Client: The target is an acetyltransferase from Bacteroidota, with this sequence: MADKSAISSYCQVFPREPGFDGKFIMGGGSNIGDFTTIDTSDDVIIGNQVALGPYDIVYTHDHDYRADSFAAWKGGVVTGKVIIEDGAWVGARVTLLPGVTIGKRAIVAAGSVVTKSVAAGDIVGGIPAKSLIKKKS

The starting minibinder is: SELILYVGGDSASVELNGVREALPRSPQGVIFKRKVDMSELQEIAKGLRSPDEEARKKAKKSLKEFKKKHLLQ

Predicted complex (target, then binder):
């Protein structure tokens, strides 16, 4: 089956930090919603059959806020690739922070800020995103 | 097959089936002004690798029209 992948209107792909040049890689059957920005300061790797909603932000860089710089945002640059594995569904207006992996078939609720990797099959939401599957076996 | 985008400080390119082609790059990177279905790019990439010269020429023209239609300059 030829998989239909698409990148929608007014998506941006670029390394937000000068001097960094990660790749954007997207597998088959995957869709990126309108107005989603992708920071390729490190690699962004999107698998097969993935959906990102509109107005998402994928970050792959940060600044070391614990440095002794005068301004909190002027610490040295750190990078972390973002991986979104096969079948994952990232809702609208989600922010992914550097270095996270969104596991296979995981779901990220709209409006979330994902600060830590999401296990395969999990459903997370909120700021910061936490598992919405609260009952343990 | 997968799509690979390279966006550097001054330039951008796409890799399709082992063939790398330059893309327009605005100061804010590669910006898609219209939705892009990858099947169109995949067909262009096939033509770019064709052993037939006329097919290659047609594919190059299709790529130029694709860039104009879908990417901010």
């Amino acid at each position: 089956m030829a998989d239909k992948s698409a990148i929608s209107s007014y998506c941006q792909v670029f390394p937000r930090e000068p001097g960094f040049d990660g790749k954007f890689i997207m597998g088959g059957g995957s869709n990126i919603g309108d107005f989603t920005t992708i920071d390729t300061s490190d690699d962004v790797i999107i698998g097969n059959q993935v959906a990102l909603g509109p107005y998402d932000i994928v970050y792959t860089h940060d600044h070391d806020y614990r440095a002794d710089s005068f301004a909190a945002w002027k610490g040295g640059v750190v990078t972390g690739k973002v991986i979104i594995e096969d079948g994952a569904w990232v809702g609208a207006r989600v922010t992914l922070l550097p270095g996270v992996t969104i596991g296979k078939r995981a779901i990220v609720a709209a409006g979330s800020v994902v600060t830590k990797s999401v296990a395969a099959g999990d459903i997370v939401g909120g700021i910061p995103a936490k598992s919405l599957i609260k009952k343990k076996s | 097959s997968e799509l690979i985008l390279y966006v550097g400080g001054d330039s951008a390119s796409v890799e399709l089936n082992g063939v790398r082609e330059a893309l327009p790059r605005s100061p804010q990177g590669v910006i898609f002004k219209r939705k892009v279905d990858m099947s169109e790019l995949q067909e262009i990439a096939k033509g770019l690798r064709s052993p037939d010269e006329e097919a290659r020429k047609k594919a190059k023209k299709s790529l130029k029209e694709f860039k104009k239609k879908h990417l901010l300059q």

Consultant: All the structures and effects on binding I describe come from a prediction model, not from laboratory measurement.

Client: Take lysine 35 to tyrosine, valine 36 to isoleucine and methionine 38 to serine. The binder's loop residues Lys35 and Val36 meet target Ala6, Ile7 and Ser8, while helical Met38 lies against target Ser5, Ile7 and Met26. Does affinity go up or down?

Consultant: Down, by prediction. Tyr35 trades target Ser8 for a backbone hydrogen bond to Ser9, and Ile36 adds packing on Ile7, but Ser38 reaches neither Ile7 nor Met26. Lost hydrophobic cover may contribute, though no edit is isolated.

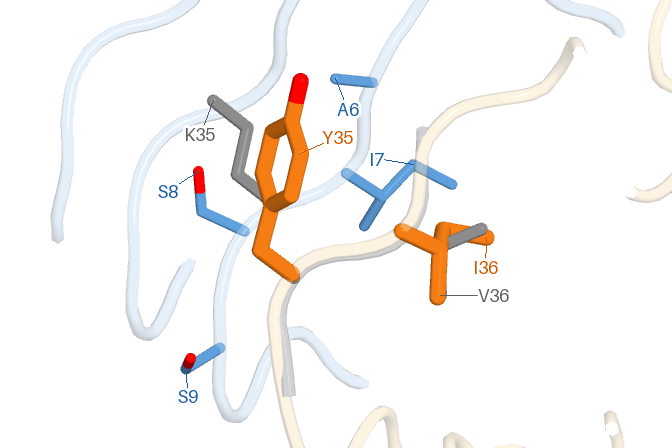
Lysine 35 to tyrosine and valine 36 to isoleucine beside target Ala6 to Ser9, with old side chains gray, new ones orange and target residues blue. Each close-up shows one of several predicted models, with close polar atoms joined by dashes; a bond that most other predictions lack is treated as absent in the text.

Client: How do glutamate 2 to arginine, aspartate 10 to glycine and lysine 61 to glutamate affect complex formation? Only Glu2, in the binder's first strand, has a steady contact, with target Ile25.

Consultant: It is predicted to be about unchanged, so the starting design remains the current lead. Arg2 merely grazes target Ile25, Met26 and Gly27, and the other two stay off the interface.

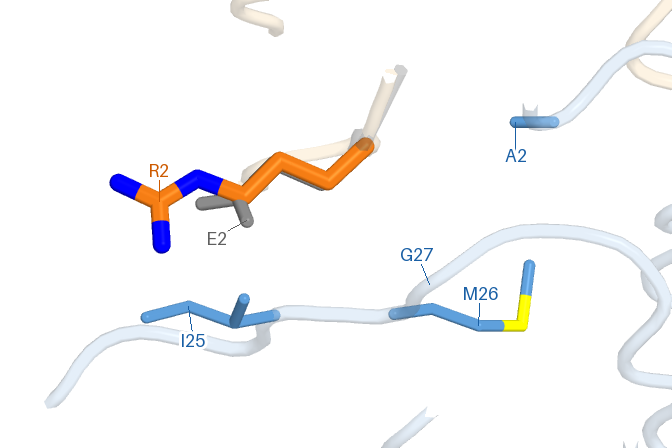
Glutamate 2 to arginine near target Ile25, Met26 and Gly27.

Client: Phe32, in the binder's fourth strand, rests on target Ile7 and Cys11 and pairs its backbone with Tyr10 and Cys11. Is phenylalanine 32 to valine an improvement or a liability?

Consultant: Neither; it's modelled as neutral and isn't kept. Val32 holds those hydrogen bonds and touches target Ile7 and Ser8. A smaller, strand-friendly hydrophobic residue apparently suffices.

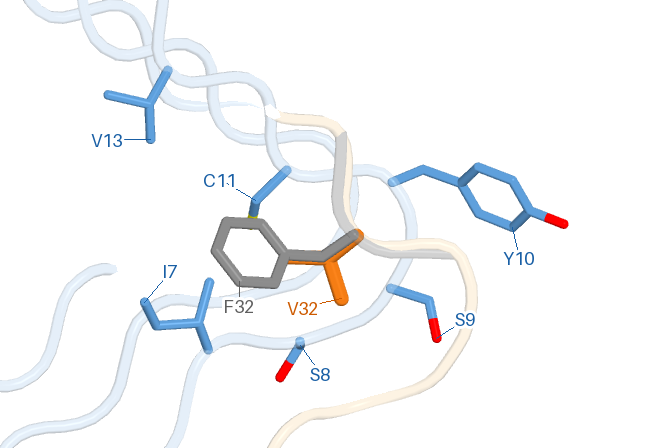
Phenylalanine 32 to valine beside target Ile7, Ser8, Tyr10 and Cys11.

Client: The binder's loop residue Asp37 only brushes target Ser5 and Ala6. Which way does aspartate 37 to serine push affinity?

Consultant: Neither way in the predictions, so the current lead stays. Ser37 is equally peripheral, suggesting the charge matters little.

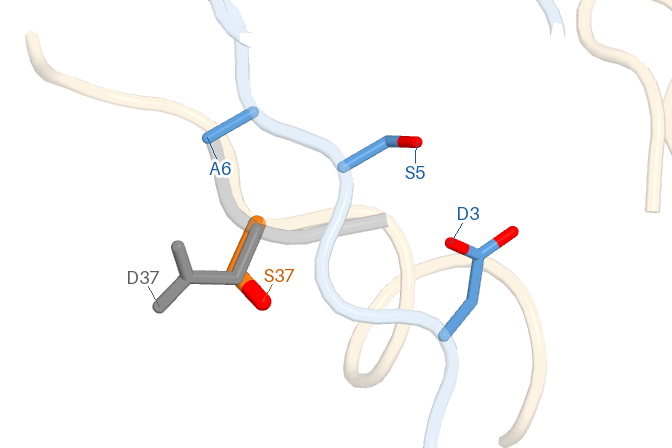
Aspartate 37 to serine near target Ser5 and Ala6.

Client: What does valine 7 to isoleucine do to complex formation? This first-strand binder residue sits against target Val13, Phe14 and Pro15.

Consultant: Complex formation is predicted to be disfavoured. Ile7 touches the same residues, so contacts don't explain it; perhaps the extra carbon crowds a snug site.

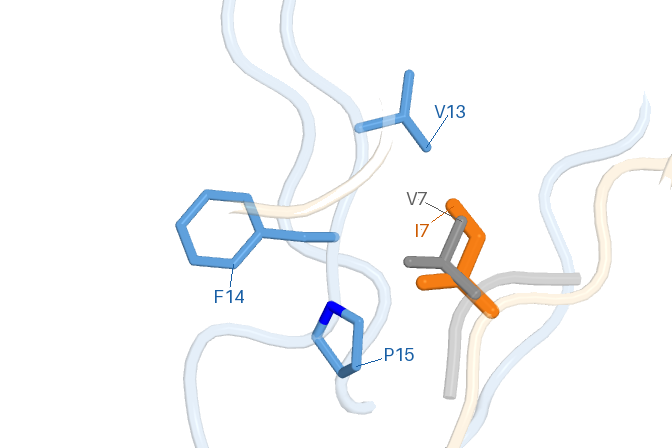
Valine 7 to isoleucine against target Val13, Phe14 and Pro15.

Client: Is valine 30 to alanine, with aspartate 37 to serine, helpful or a liability? The binder's fourth strand pairs with target Val13 through Val30's backbone, while Asp37 is marginal.

Consultant: A severe predicted liability, with no reliable bound arrangement. Ser37 was harmless alone, so suspicion falls on Ala30. Alanine favours strands less than valine and may undermine the pairing.

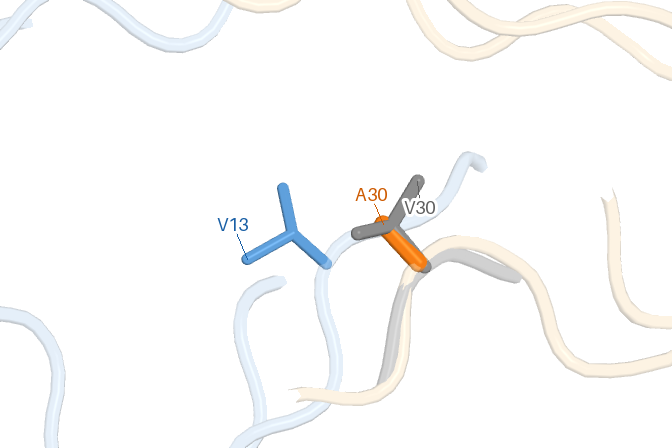
Valine 30 to alanine beside target Val13.

Client: Does lysine 35 to tryptophan raise or lower affinity? The binder's lysine lies along target Ala6 and Ser8.

Consultant: It lowers predicted affinity. Trp35 finds no new partners, and a bulky ring probably suits this small-residue target loop less than flexible lysine does.

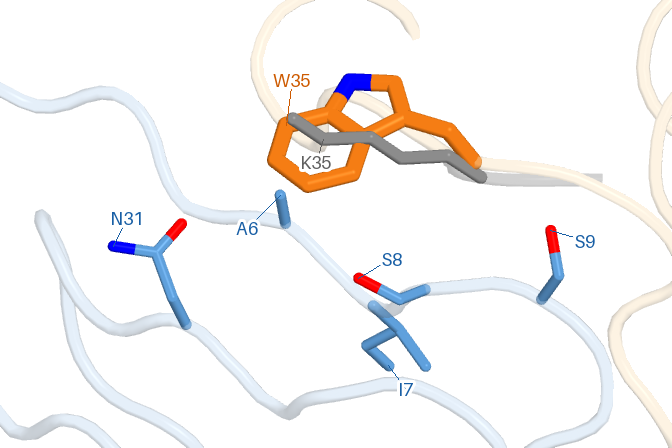
Lysine 35 to tryptophan beside target Ala6 to Ser9.

Client: Predict complex formation with glutamate 2 to isoleucine and leucine 5 to glutamine. In the binder's first strand, Glu2 touches target Ile25; Leu5 contacts target Val13 and Phe24 and pairs with the latter's backbone.

Consultant: It is predicted to be strongly disfavoured, and the binder can't be placed with confidence. A polar amide between two hydrophobic target residues is the likelier cause, though both edits came together.

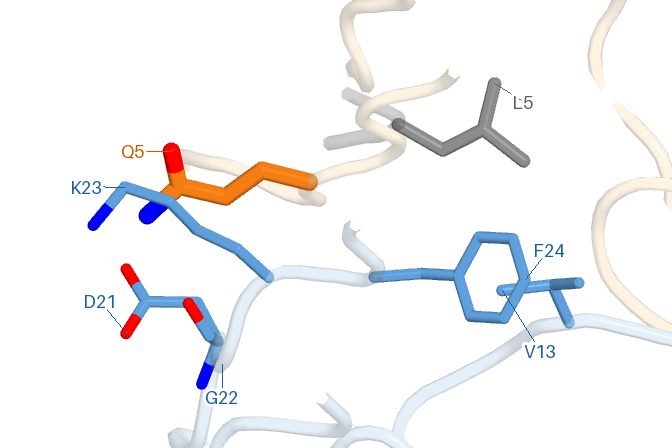
Leucine 5 to glutamine near target Val13 and Phe24, with the variant superimposed on the earlier design's pose.

Client: Do tyrosine 6 to glutamate, glutamine 28 to asparagine and valine 30 to leucine help or hurt? The binder's Tyr6 leans on target Lys23, its loop residue Gln28 makes a backbone hydrogen bond to target Gln12, and Val30 pairs with target Val13.

Consultant: The set is modelled as neutral and isn't adopted. All three contacts survive, although binder Leu3 loses target Phe24 and binder Leu5 loses target Val13. Leucine is no great strand former, so hydrophobic bulk may be what matters at position 30.

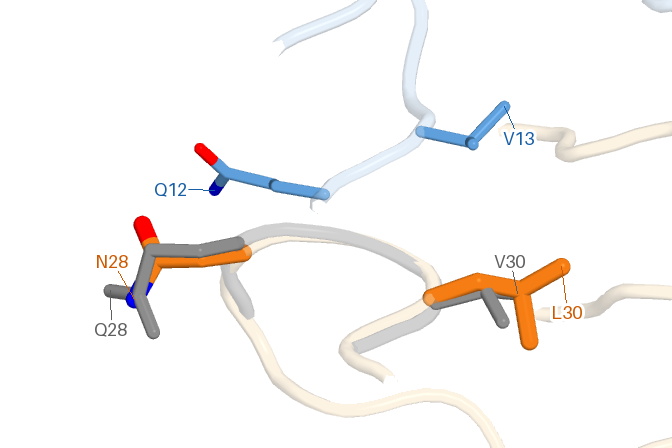
Valine 30 to leucine and glutamine 28 to asparagine beside target Gln12 and Val13.

Client: Is affinity up or down with phenylalanine 32 to glutamine? The binder's ring covers target Ile7 and Cys11.

Consultant: Far down, by prediction, with no dependable complex. Since valine was tolerated, this patch seems to need hydrophobicity more than a ring.

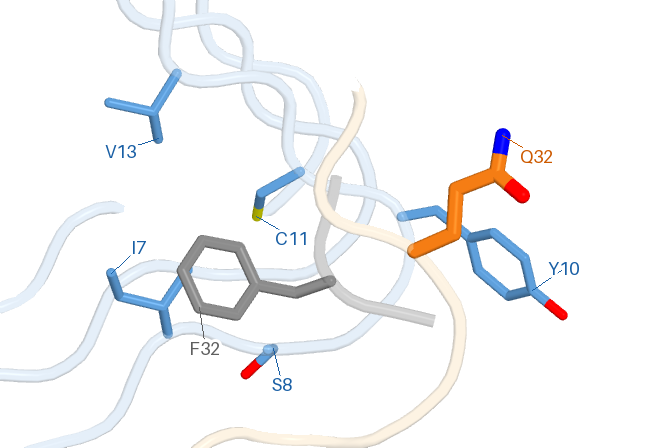
Phenylalanine 32 to glutamine near target Ile7, Tyr10 and Cys11.

Client: How does complex formation respond to glutamate 2 to leucine and lysine 33 to phenylalanine? The binder's Glu2 touches target Ile25, and its loop residue Lys33 touches target Tyr10.

Consultant: It is predicted to be disfavoured. Both replacements keep the same partners, so the contacts offer no explanation.

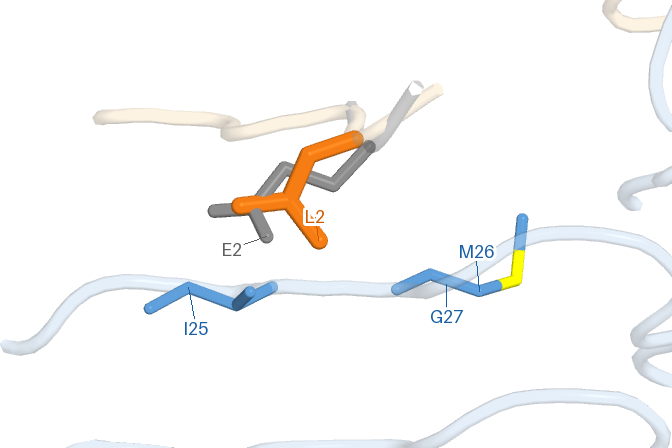
Glutamate 2 to leucine near target Ile25, Met26 and Gly27.

Client: Is valine 30 to alanine, with lysine 33 to histidine, a benefit or a liability? These binder residues meet target Val13 and Tyr10, respectively.

Consultant: A major predicted liability, leaving no trustworthy pose. His33 may contribute, but Ala30 again accompanies a collapse, which fits a need for bulk there.

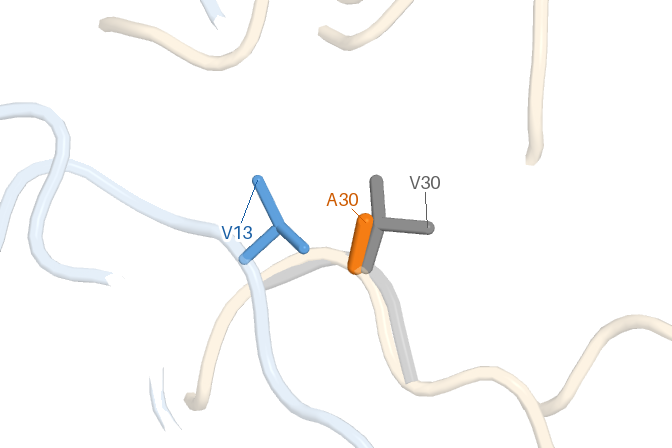
Valine 30 to alanine next to target Val13.

Client: Where does affinity go with leucine 5 to glutamate and lysine 35 to histidine? The binder's Leu5 sits on target Val13 and Phe24, and Lys35 on target Ala6 and Ser8.

Consultant: Sharply down in the model, which finds no convincing placement. Burying a charge against hydrophobic residues is probably costly, though His35 may share the blame.

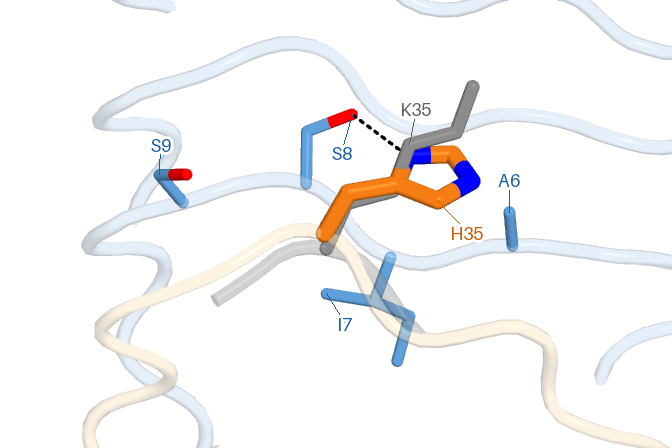
Lysine 35 to histidine near target Ala6 to Ser9.

Client: What about complex formation with glutamate 2 to valine, leucine 3 to phenylalanine and valine 30 to glutamine? The binder's Glu2 touches target Ile25, Leu3 rests on target Phe24 and pairs with Met26, and Val30 pairs with target Val13.

Consultant: It is predicted to be heavily disfavoured, with no credible bound structure. Polar Gln30 or an oversized Phe3 could disturb either pairing strand; I can't separate the edits.

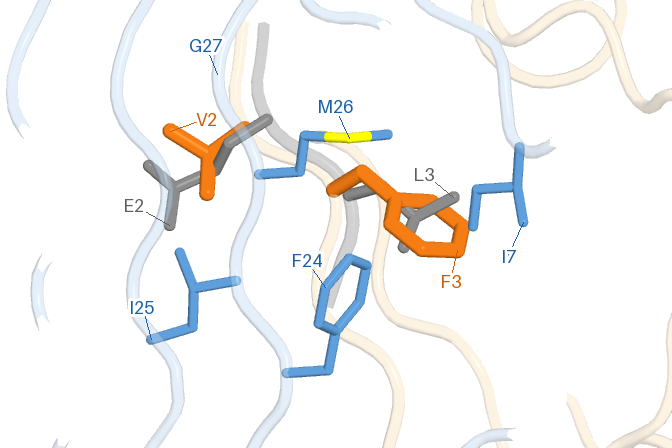
Leucine 3 to phenylalanine and glutamate 2 to valine near target Phe24, Ile25 and Met26.

Client: Do leucine 5 to methionine and glycine 8 to threonine improve binding or detract from it? The binder's Leu5 contacts target Val13 and Phe24, while its loop residue Gly8 has no steady partner.

Consultant: They improve predicted binding, and this variant becomes the current lead. Met5 preserves the hydrophobic contacts and backbone pairing, and Thr8 reaches target Asp21, although binder Val7 loses target Phe14. The added contact may be the gain, but neither edit stands alone.

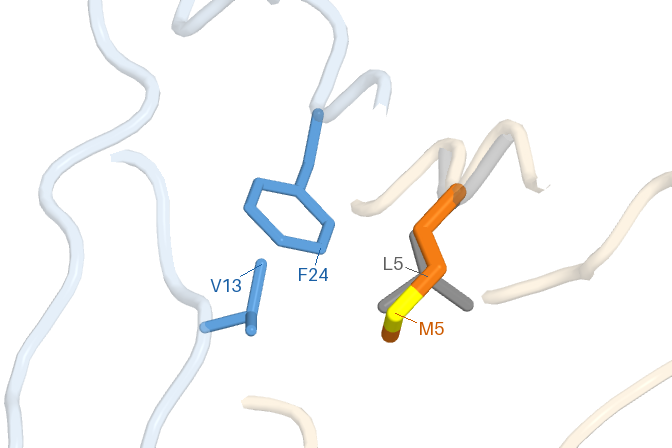
Leucine 5 to methionine against target Val13 and Phe24.

Client: Does methionine 38 to valine move affinity up or down? In the current lead, this helix residue touches target Ser5 and Ile7 and hydrogen-bonds to Ser5's backbone.

Consultant: Up, by prediction, making this the current lead. Val38 keeps target Ser5 but releases Ile7, while binder Glu2 gains hydrogen bonds to target Ser5 and Met26's backbone, plus contact with Gly27. A compact hydrophobic side chain may let the first strand settle closer.

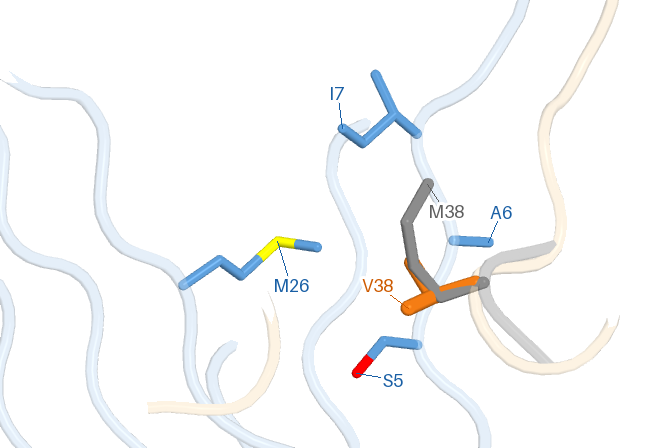
Methionine 38 to valine near target Ser5, Ile7 and Met26.

Client: Predict complex formation with arginine 34 to glycine and lysine 61 to glutamate. The binder's loop residue Arg34 skims target Ile7 and Ser9; Lys61, in its second helix, has no steady contact.

Consultant: It is predicted to be disfavoured. Gly34 remains marginal, but binder Glu2 loses its newly gained contacts. Glu61 appeared earlier in a neutral variant, so I tentatively suspect glycine loosens the loop.

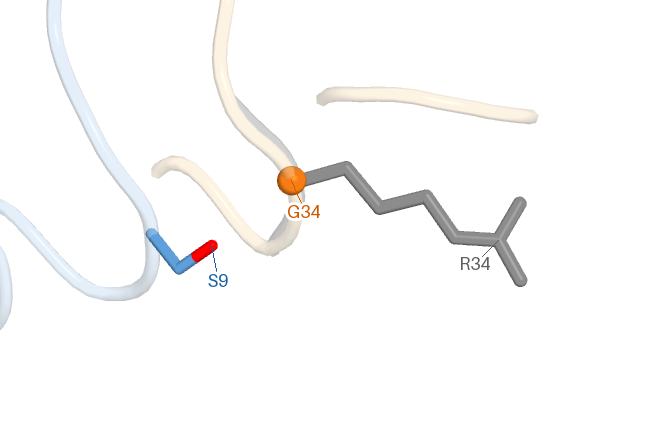
Arginine 34 to glycine near target Ser9.

Client: Are methionine 5 to leucine, leucine 16 to isoleucine and glutamine 28 to histidine an asset or a liability? The binder's Met5 lies on target Val13 and Phe24, second-strand Leu16 is off the interface, and Gln28 hydrogen-bonds to target Gln12.

Consultant: A predicted asset, and all three enter the current lead. Their contacts are unchanged, leaving the gain unexplained. Restoring leucine does suggest methionine wasn't essential to the earlier improvement.

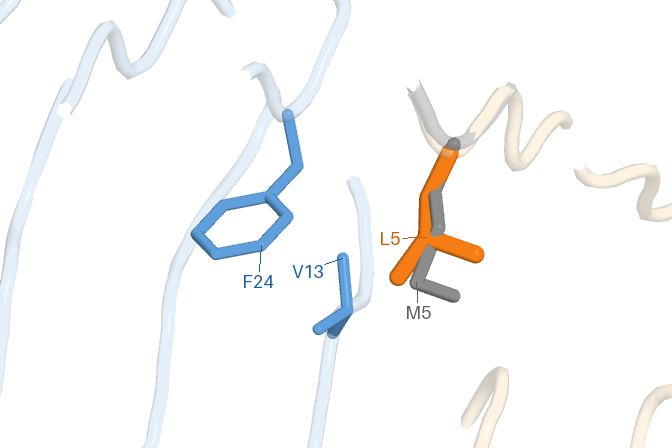
Methionine 5 to leucine against target Val13 and Phe24.

Client: Which way does affinity go with valine 7 to isoleucine, glycine 29 to arginine and lysine 35 to arginine? The binder's Val7 touches target Val13 and Pro15, and its loop residue Gly29 grazes target Val13 and Phe14. Lys35 contacts target Ala6, Ser8 and, by a backbone hydrogen bond, Ser9.

Consultant: Steeply down, by prediction. Binder Ile7 adds target Phe14, Arg29 touches Phe14 and hydrogen-bonds to Gln12, and Arg35 hydrogen-bonds to Ser8 but leaves Ala6. Binder His28 loses its bond to target Gln12. Isoleucine already hurt alone, and Arg29 may distort the loop, so added contacts need not help.

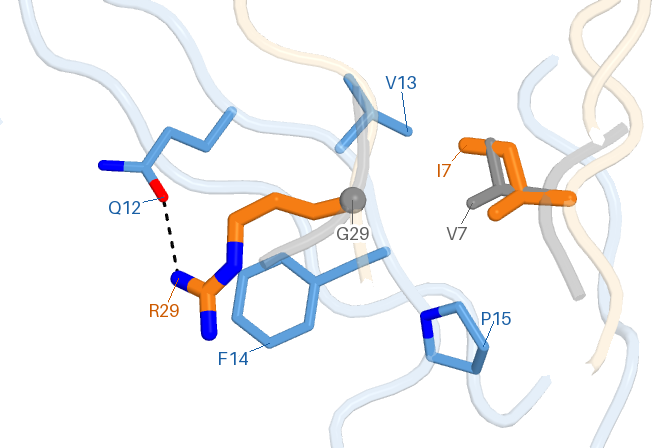
Valine 7 to isoleucine and glycine 29 to arginine beside target Gln12 to Pro15.

Client: Which design comes out best overall?

Consultant: The current lead, carrying glycine 8 to threonine, leucine 16 to isoleucine, glutamine 28 to histidine and methionine 38 to valine. It has a confidently modelled interface and is predicted to bind far better than the start: SELILYVTGDSASVEINGVREALPRSPHGVIFKRKVDVSELQEIAKGLRSPDEEARKKAKKSLKEFKKKHLLQ

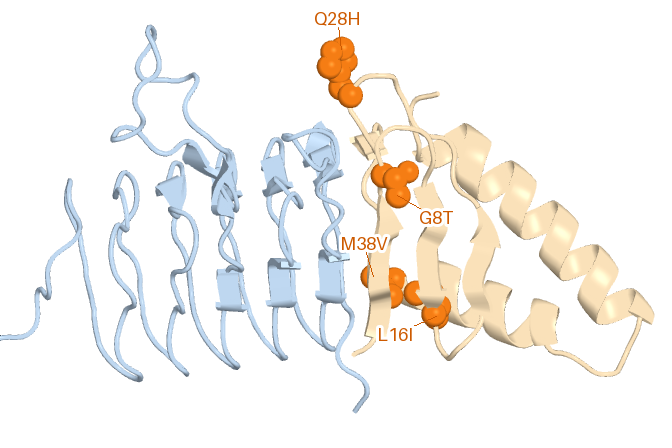
The final complex, with the target pale blue, the binder pale orange and side chains that differ from the start as orange spheres.

Client: What does this target want from a binder?

Consultant: The predictions favour backbone pairing along two stretches: binder positions 2, 3 and 5 with target Phe24 and Met26, and binder positions 30, 32, 36 and 38 with target Val13, Cys11, Tyr10, Ile7 and Ser5.

They favour hydrophobic side chains supporting that pairing: leucine or methionine at binder position 5, valine or leucine at 30, and phenylalanine or valine at 32. Valine is preferred at 7 and 38, and lysine at 35. Glu2, Leu3 and Thr8 look worth keeping, on less direct evidence, while position 37 tolerates serine.

They argue against glutamine at 32, isoleucine at 7 and tryptophan at 35. From combined edits, they also disfavour polar residues at 5 and 30, alanine at 30 and glycine at 34.